Fitting a minibinder to the surface of a hydrolase

The target is a hydrolase, and the surface covered by the starting 64-residue minibinder is largely made of loops that mix aromatic side chains with arginines, along with part of the polar C-terminal tail. All structures and binding effects here come from computation rather than experiment.

Target sequence: MTIFFTSDTHFGDHRVLNIWRRPYGSVDEMNEAIIARWNARVRPDDEIWHLGDFAAGTRSAQAILARLNGRKHLVTGNNDGSGVRELPWASVQAYAELTVEGTMLVLCHYPFRTWNRINRGSVNLHGHSHGRLGPMKRQFDVGVDAQGFQPVTLSELLGNARNSKNTRTPARNTRD

Starting binder: DSFDKLNVYPLYVKDKDGKEIPAPILVDKDLSKEEKKEILEKLKEEALGNPENYEKVKKEILKN

Computed backbone of the complex, before any changes:
């Protein structure tokens, strides 16, 4: 069992093709490519956290969610209406904290500039910024635009961050 | 280290295309005014793209 992270799939959303210059000729092509890349990595017995902005429209969201592998959790973004939130997610919340392989994670659709347990080395995973926000240590955009249109693991995110000489250090928010 | 010990403030930053992004901050309720000022000073450069929002957040953080 492996735990994956993704965000900002925007299934069925024509606007994201142009706004974020996604490399697809149509929404149908985009949907199929993201589904294929998700299912190539996520097995049916794996777990995945989607950090928001799942889909435009309830009907396409329901059909697509049924095709996606894994036990699926939703951390809601602003564009996740009630139709999306009511689909059969394993859990639905606006904010989550969990521990993966000894690392504390803070999950939200939005990037924080300070987050809970930052002084204990916690990692903030977020979406929303579509790869456009400057880097910060222990903070990662897990959105498809930032991660090659595929889900990622924590160890992959941490491994890719090693060459980070110009990466900002987040401010402390407690005395510790 | 409980989430209940933190106040949430709605800071905004700019991405590399100049678009404003909500980027909230969590700050321990029990910090002294001086510790809160230290946090605000470190965040000032990130908030240069929206100085009005920064000043509003600063006022909220530093009130009694």
């Amino acid at each position: 069992m492996t735990i994956f992270f993704t965000s900002d799939t925007h299934f069925g959303d024509h606007r994201v093709l142009n706004i974020w210059r996604r490399p697809y000729g149509s929404v149908d092509e985009m949907n199929e490519a993201i589904i294929a890349r998700w299912n190539a990595r996520v097995r049916p017995d794996d777990e995945i956290w989607h950090l928001g902005d799942f889909a435009a429209g309830t009907r396409s969201a329901q059909a697509i969610l049924a095709r996606l592998n894994g036990r699926k959790h939703l951390v809601t973004g602003n564009n996740d209406g009630s139709g999306v939130r009511e689909l059969p997610w394993a859990s639905v919340q606006a904010y989550a904290e969990l521990t993966v392989e000894g690392t504390m994670l803070v999950l939200c659709h939005y990037p924080f500039r300070t987050w809970n347990r930052i002084n204990r080395g916690s990692v903030n995973l977020h979406g929303h910024s579509h790869g456009r926000l400057g880097p910060m240590k222990r903070q990662f955009d897990v959105g498809v635009d930032a991660q090659g249109f595929q889900p990622v693991t924590l160890s992959e995110l941490l491994g890719n961050a090693r060459n980070s000489k110009n990466t900002r250090t987040p401010a402390r928010n407690t005395r510790d | 280290d409980s989430f209940d010990k933190l106040n949430v403030y709605p800071l905004y930053v700019k991405d590399k295309d100049g678009k404003e992004i909500p980027a909230p901050i969590l700050v321990d309720k029990d910090l002294s005014k001086e510790e809160k000022k230290e946090i605000l000073e470190k965040l000032k450069e990130e908030a240069l793209g929206n100085p009005e929002n920064y000043e509003k957040v600063k006022k909220e953080i530093l009130k009694n």

At the start, the binder's Pro24 and Leu26 make backbone hydrogen bonds with the target's Arg113 and Thr114. A binder loop meets Arg132, and a binder helix lies against the tail. Throughout, residues numbered above 64 belong to the target, and all mutations are in the binder.

Step 1. Binder strand residue Asp28 shares a backbone hydrogen bond with the target's Asn173 and rests against Thr174, while loop residue Ser32 grazes Arg175. Could Asp28Leu/Ser32Asn weaken the interaction?

Prediction: Yes, it likely weakens it greatly, and the starting design stays. The variant cannot be placed reliably on the target, so no contacts explain the loss.

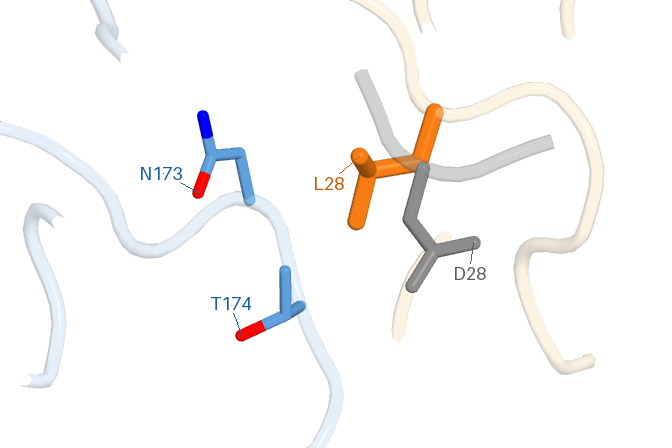
Asp28Leu overlaid on the earlier pose near Asn173 and Thr174, with the old side chain gray, the new one orange and target residues blue. Only one of the repeated predictions is pictured each time, with dashes for its possible hydrogen bonds; some don't hold up in repeat predictions, and the text doesn't count them.

Step 2. Pro22, in a binder strand, lies against the target's Tyr110, and helix residue Glu35 forms a salt bridge with Arg175. Is binding lost with Pro22Phe/Glu35Pro?

Prediction: Yes, binding declines sharply, and the pair is dropped. No dependable complex emerges. Proline removes a charge and may distort the helix, though either mutation could be responsible.

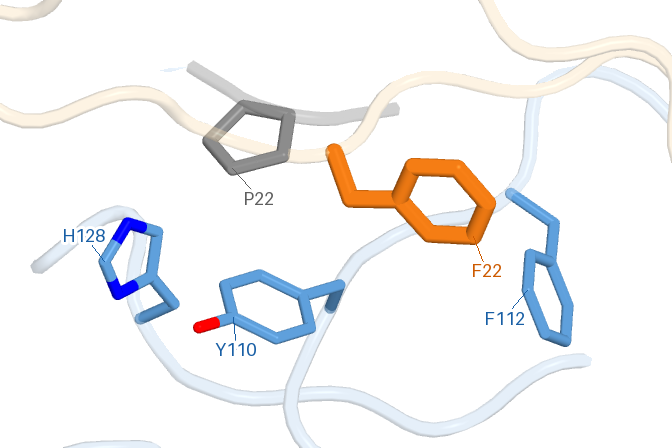
Pro22Phe overlaid on the earlier pose, with target Tyr110, Phe112 and His128.

Step 3. In the binder's strands, Leu6 touches the target's Asn116, and Ile21 sits among Pro111, Ser129 and Leu133. Does Leu6Ile/Ile21Phe strengthen binding?

Prediction: No, binding gets much weaker, and neither mutation is kept. The binder's placement is uncertain; perhaps a rigid ring fits poorly in the space Ile21 fills.

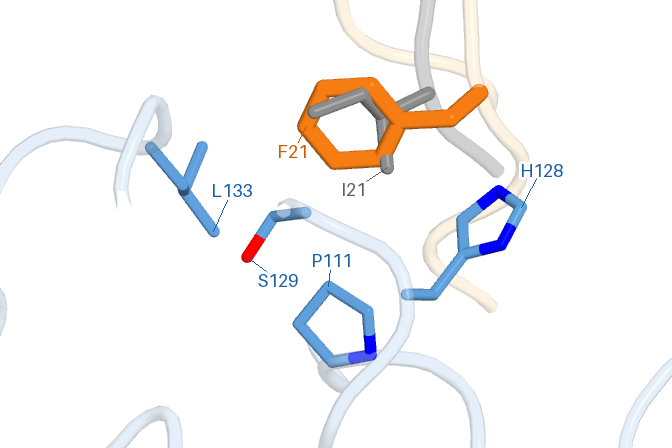
Ile21Phe with target Pro111, His128, Ser129 and Leu133.

Step 4. In the binder's loops, Asp1 has no lasting partner and Ala23 touches the target's Arg113. Does Asp1Ile/Ala23Trp weaken or strengthen the association?

Prediction: It weakens it greatly and is discarded. No clear binding mode appears, possibly because tryptophan crowds the neighboring backbone pairing.

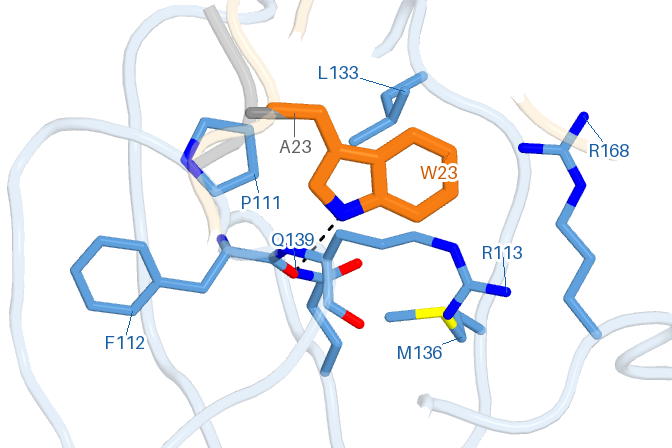
Ala23Trp amid target residues including Pro111, Arg113 and Met136.

Step 5. The binder's helix presses Ile39 against the target's Arg172 and Asn173, while Asp1 remains unpartnered. Claim: Asp1Glu/Ile39Gly binds better than the best design so far. Agree or disagree?

Prediction: Disagree; it binds far worse and is set aside. There is no trustworthy pose, but glycine removes a side chain and tends to destabilize helices, which may contribute.

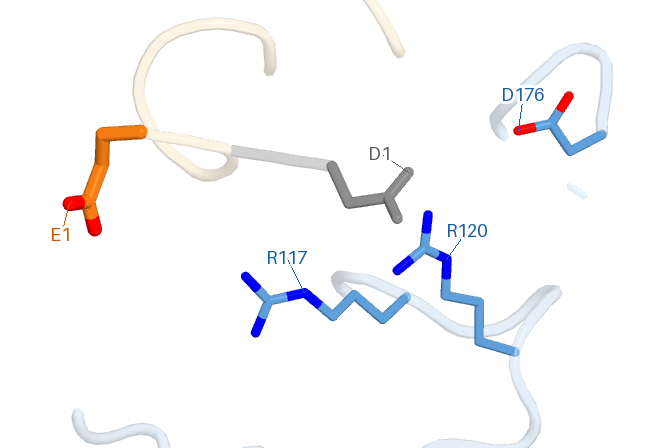
Asp1Glu overlaid on the earlier pose, with target Arg117, Arg120 and Asp176.

Step 6. Binder Leu6 still meets the target's Asn116, and Ile39 its tail. What is the binding verdict on Leu6Gln/Ile39Thr?

Prediction: Unfavorable, with much weaker binding, so the starting design remains. The variant finds no settled position. Making both side chains polar may cost hydrophobic packing, at the interface or within the binder.

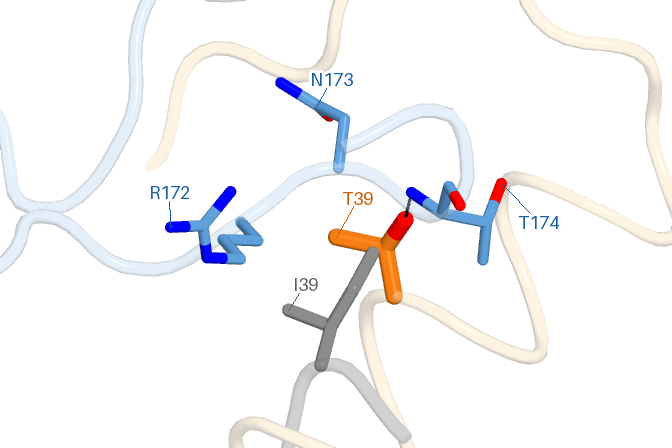
Ile39Thr with target Arg172, Asn173 and Thr174.

Step 7. On the binder's helix, Lys42 touches the target's Ala171, and Glu46 forms salt bridges with Arg113 and Arg168. Could Lys42Ile/Glu46Thr weaken the interaction?

Prediction: Unlikely; it should strengthen it, and this becomes the best design so far. Ile42 packs against the target's Ile118 and Asn119, and Thr46 against Arg113. Other helix residues change partners too: Glu35 pairs with Arg120, Glu38 hydrogen-bonds to Asn119, and Ile39 rests on Asn119. This loop may offer a firmer seat than the tail, outweighing the lost salt bridges, though neither mutation can be credited alone.

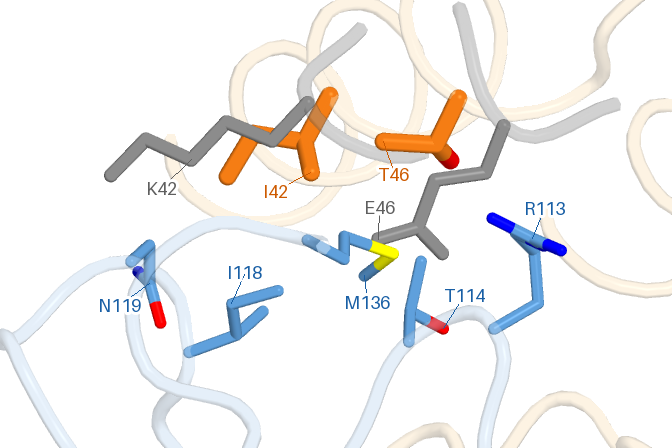
Lys42Ile/Glu46Thr, with the old binder overlaid on the new pose, near target Arg113, Ile118, Asn119 and Met136.

Step 8. Binder strand residue Leu26 now nestles among the target's Tyr95, Phe112 and Trp115, and Glu38 bonds to Asn119. Is binding lost with Leu26Val/Glu38Lys?

Prediction: Yes, binding declines steeply, and the step 7 design stays. Val26 keeps the hydrogen bonds to Thr114 but reaches only Phe112 among the rings. Lys38 touches Asn119 without a hydrogen bond, and Ile39 loses Asn119. Either set of losses may matter.

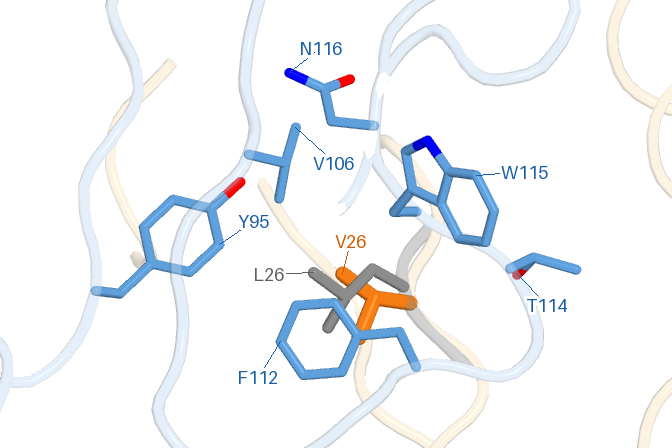
Leu26Val with target Tyr95, Phe112, Thr114 and Trp115.

Step 9. Binder loop residues Phe3 and Ala23 touch the target's Tyr95 and Pro111, respectively. Does Phe3Tyr/Ala23Ile strengthen binding?

Prediction: No, binding gets far weaker, and the pair is dropped. No reliable complex forms in the model. Together with step 4, this suggests little room at position 23, although neither step isolates it.

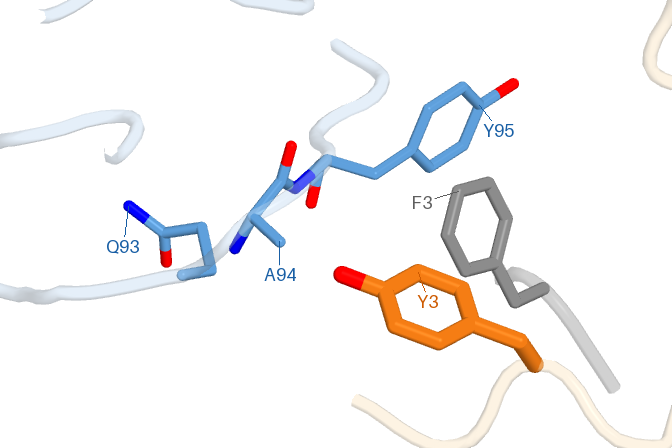
Phe3Tyr overlaid on the earlier pose, with target Gln93, Ala94 and Tyr95.

Step 10. Binder Leu6 lies against the target's Tyr95 and Asn116, while Asp28 only brushes Asn116. Does Leu6Met/Asp28Tyr weaken or strengthen the association?

Prediction: It weakens it and is not kept. Met6 loses Tyr95, and Tyr28 still hardly reaches Asn116. Ile21 regains Leu133, but Ile39 leaves Asn119. Reduced packing on Tyr95 is one plausible cost.

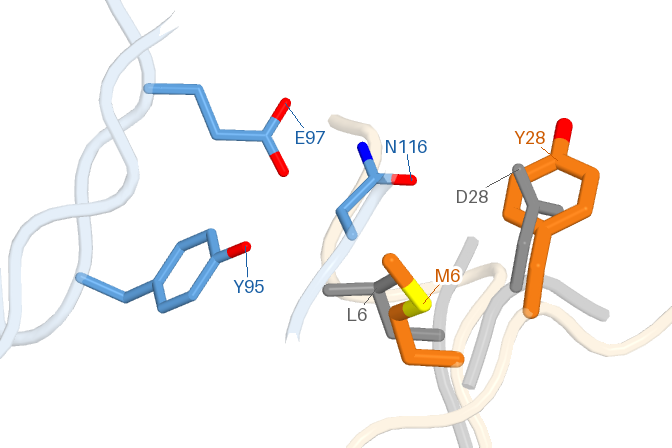
Leu6Met/Asp28Tyr with target Tyr95, Glu97 and Asn116.

Step 11. Binder Phe3 touches the target's Tyr95, and Ile39 touches Asn119. Claim: Phe3Leu/Ile39Lys binds better than the best design so far. Agree or disagree?

Prediction: Disagree; it binds far worse and is discarded. Leu3 retains Tyr95, while Lys39 trades packing for a hydrogen bond to the backbone of Trp115. That bond may not repay the cost of partly burying a charge.

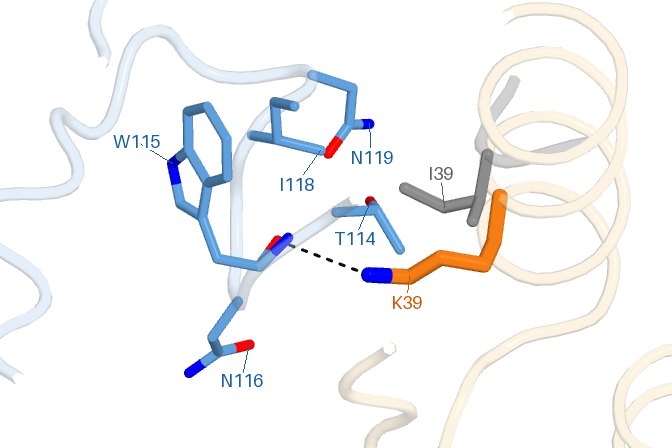
Ile39Lys with target Thr114, Trp115, Ile118 and Asn119.

Step 12. Binder Leu26 contacts the target's aromatic cluster and Thr114, and Glu38 bonds to Asn119. What is the binding verdict on Leu26Ala/Glu38Gln?

Prediction: Unfavorable, with weaker binding, so the step 7 design stands. Ala26 loses Tyr95, Trp115 and part of the hydrogen bonding to Thr114, while Phe3 picks up Ala94. Gln38 preserves the bond to Asn119, which may explain why the decline is milder than in step 8.

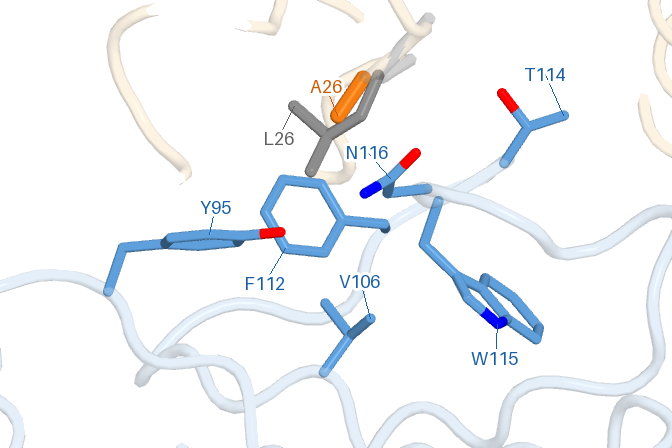
Leu26Ala with target Tyr95, Phe112, Thr114 and Trp115.

Step 13. Binder loop residue Pro24 sits on the target's Phe112 and pairs with the backbone of Arg113, while Asp28 skims Asn116. Could Pro24Trp/Asp28Asn weaken the interaction?

Prediction: Yes, it likely weakens it severely, and both mutations are dropped. The pose is unresolved. Compact, rigid proline may shape this stretch in a way tryptophan cannot.

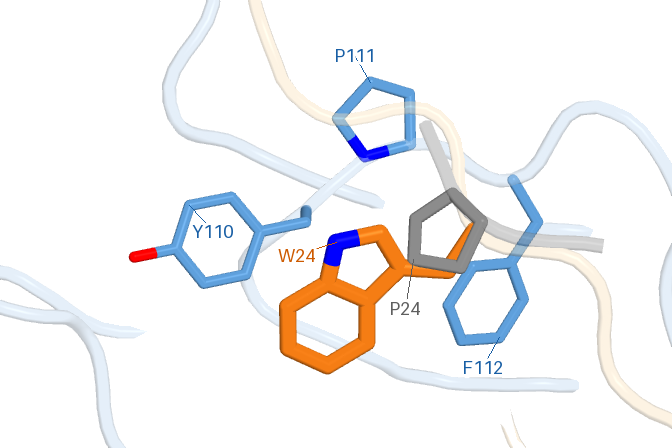
Pro24Trp with target Tyr110, Pro111 and Phe112.

Step 14. Ser2, in the binder's opening loop, scarcely reaches the target's Tyr95 and Glu97, and Leu6 touches Tyr95 and Asn116. Is binding lost with Ser2Leu/Leu6Phe?

Prediction: No, it is gained, and this becomes the best design so far. Leu2 takes over from Phe3 against Tyr95, Phe6 holds both Tyr95 and Asn116, and Ile39 adds Thr114. Together, the larger nonpolar side chains may cover the tyrosine ring better.

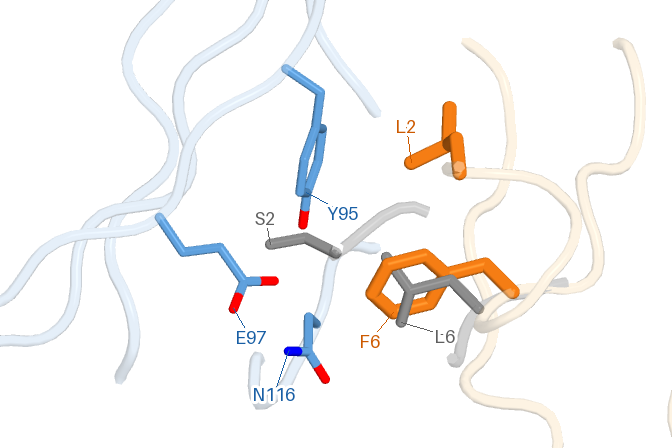
Ser2Leu/Leu6Phe with target Tyr95, Glu97 and Asn116.

Step 15. Binder Pro22 rests on the target's Tyr110, and Asp28 lies at the fringe of Asn116. Does Pro22Ser/Asp28Glu strengthen binding?

Prediction: No, binding gets weaker, and the step 14 design stays. Ser22 still meets Tyr110, and Glu28 grazes Asn116 and Arg117. Asp15 gains a salt bridge to Arg132, and Val13 and Ala23 reach Arg113, but Ile21 loses Pro111 and Ile39 loses Thr114 and Asn119. A more flexible strand may let the binder shift.

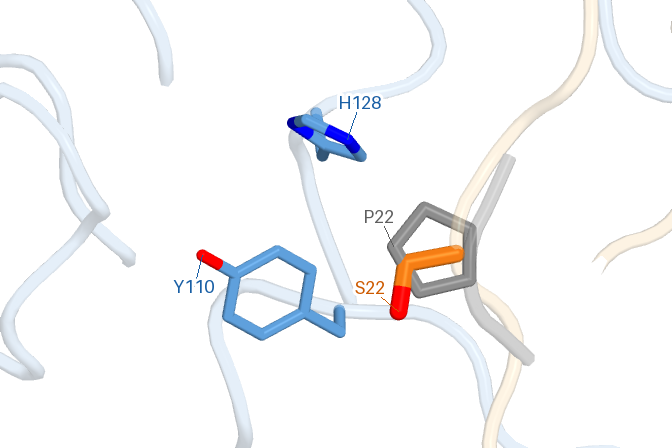
Pro22Ser with target Tyr110 and His128.

Step 16. Binder loop residue Lys16 lies along the target's Arg132 and bonds to its backbone, while Leu26 occupies the aromatic cluster. Does Lys16Met/Leu26Phe weaken or strengthen the association?

Prediction: It weakens it and is set aside. Met16 keeps the Arg132 contacts, and Phe26 keeps Tyr95, Phe112 and Thr114 but misses Trp115. Valine and alanine miss it too, suggesting that leucine's shape matters more than sheer size.

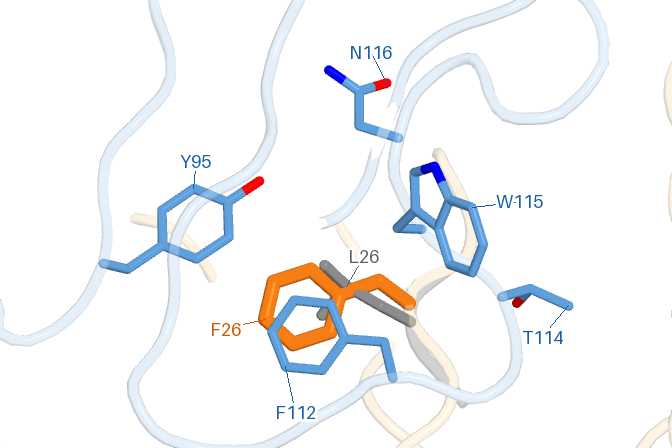
Leu26Phe with target Tyr95, Phe112, Thr114 and Trp115.

The best design overall comes from step 14. It carries Ser2Leu/Leu6Phe/Lys42Ile/Glu46Thr and is predicted to bind far better than the start, with a confidently modelled interface.

Final binder: DLFDKFNVYPLYVKDKDGKEIPAPILVDKDLSKEEKKEILEILKETALGNPENYEKVKKEILKN

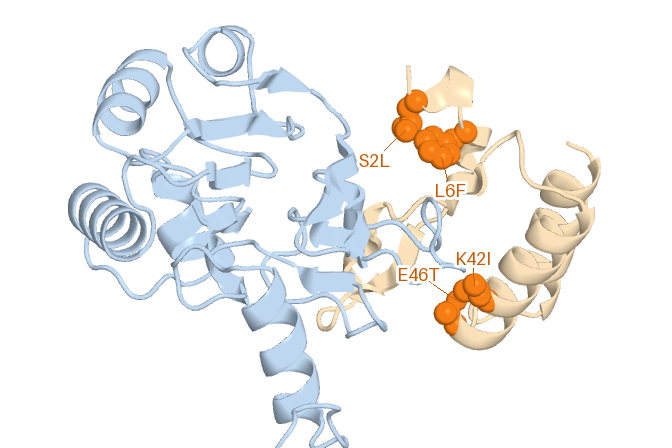
The final complex, with the target pale blue, the binder pale orange and side chains that differ from the start as orange spheres.

The predictions favor a binder that pairs its backbone with the target's Arg113 and Thr114 and fits Leu26 among Tyr95, Phe112 and Trp115. Nearby, they favor keeping Ile21, Pro22, Ala23 and Pro24 against Tyr110 through Phe112. Nonpolar Leu2 and Phe6 cover Tyr95, while Ile39 and Ile42 seat the helix at Ile118 and Asn119, and uncharged Thr46 ends up against Met136. Polar partners complete the interface: binder Asp17 for Arg132, Glu35 for Arg120 and Glu38 for Asn119.

The predictions disfavor bulky replacements at binder positions 21 to 24, loss of either proline there, side chains at 26 that miss Trp115, and glycine or polar residues at 39. No variant altered at position 28 is predicted to improve. Because every step changes two residues, each single-position preference remains an inference.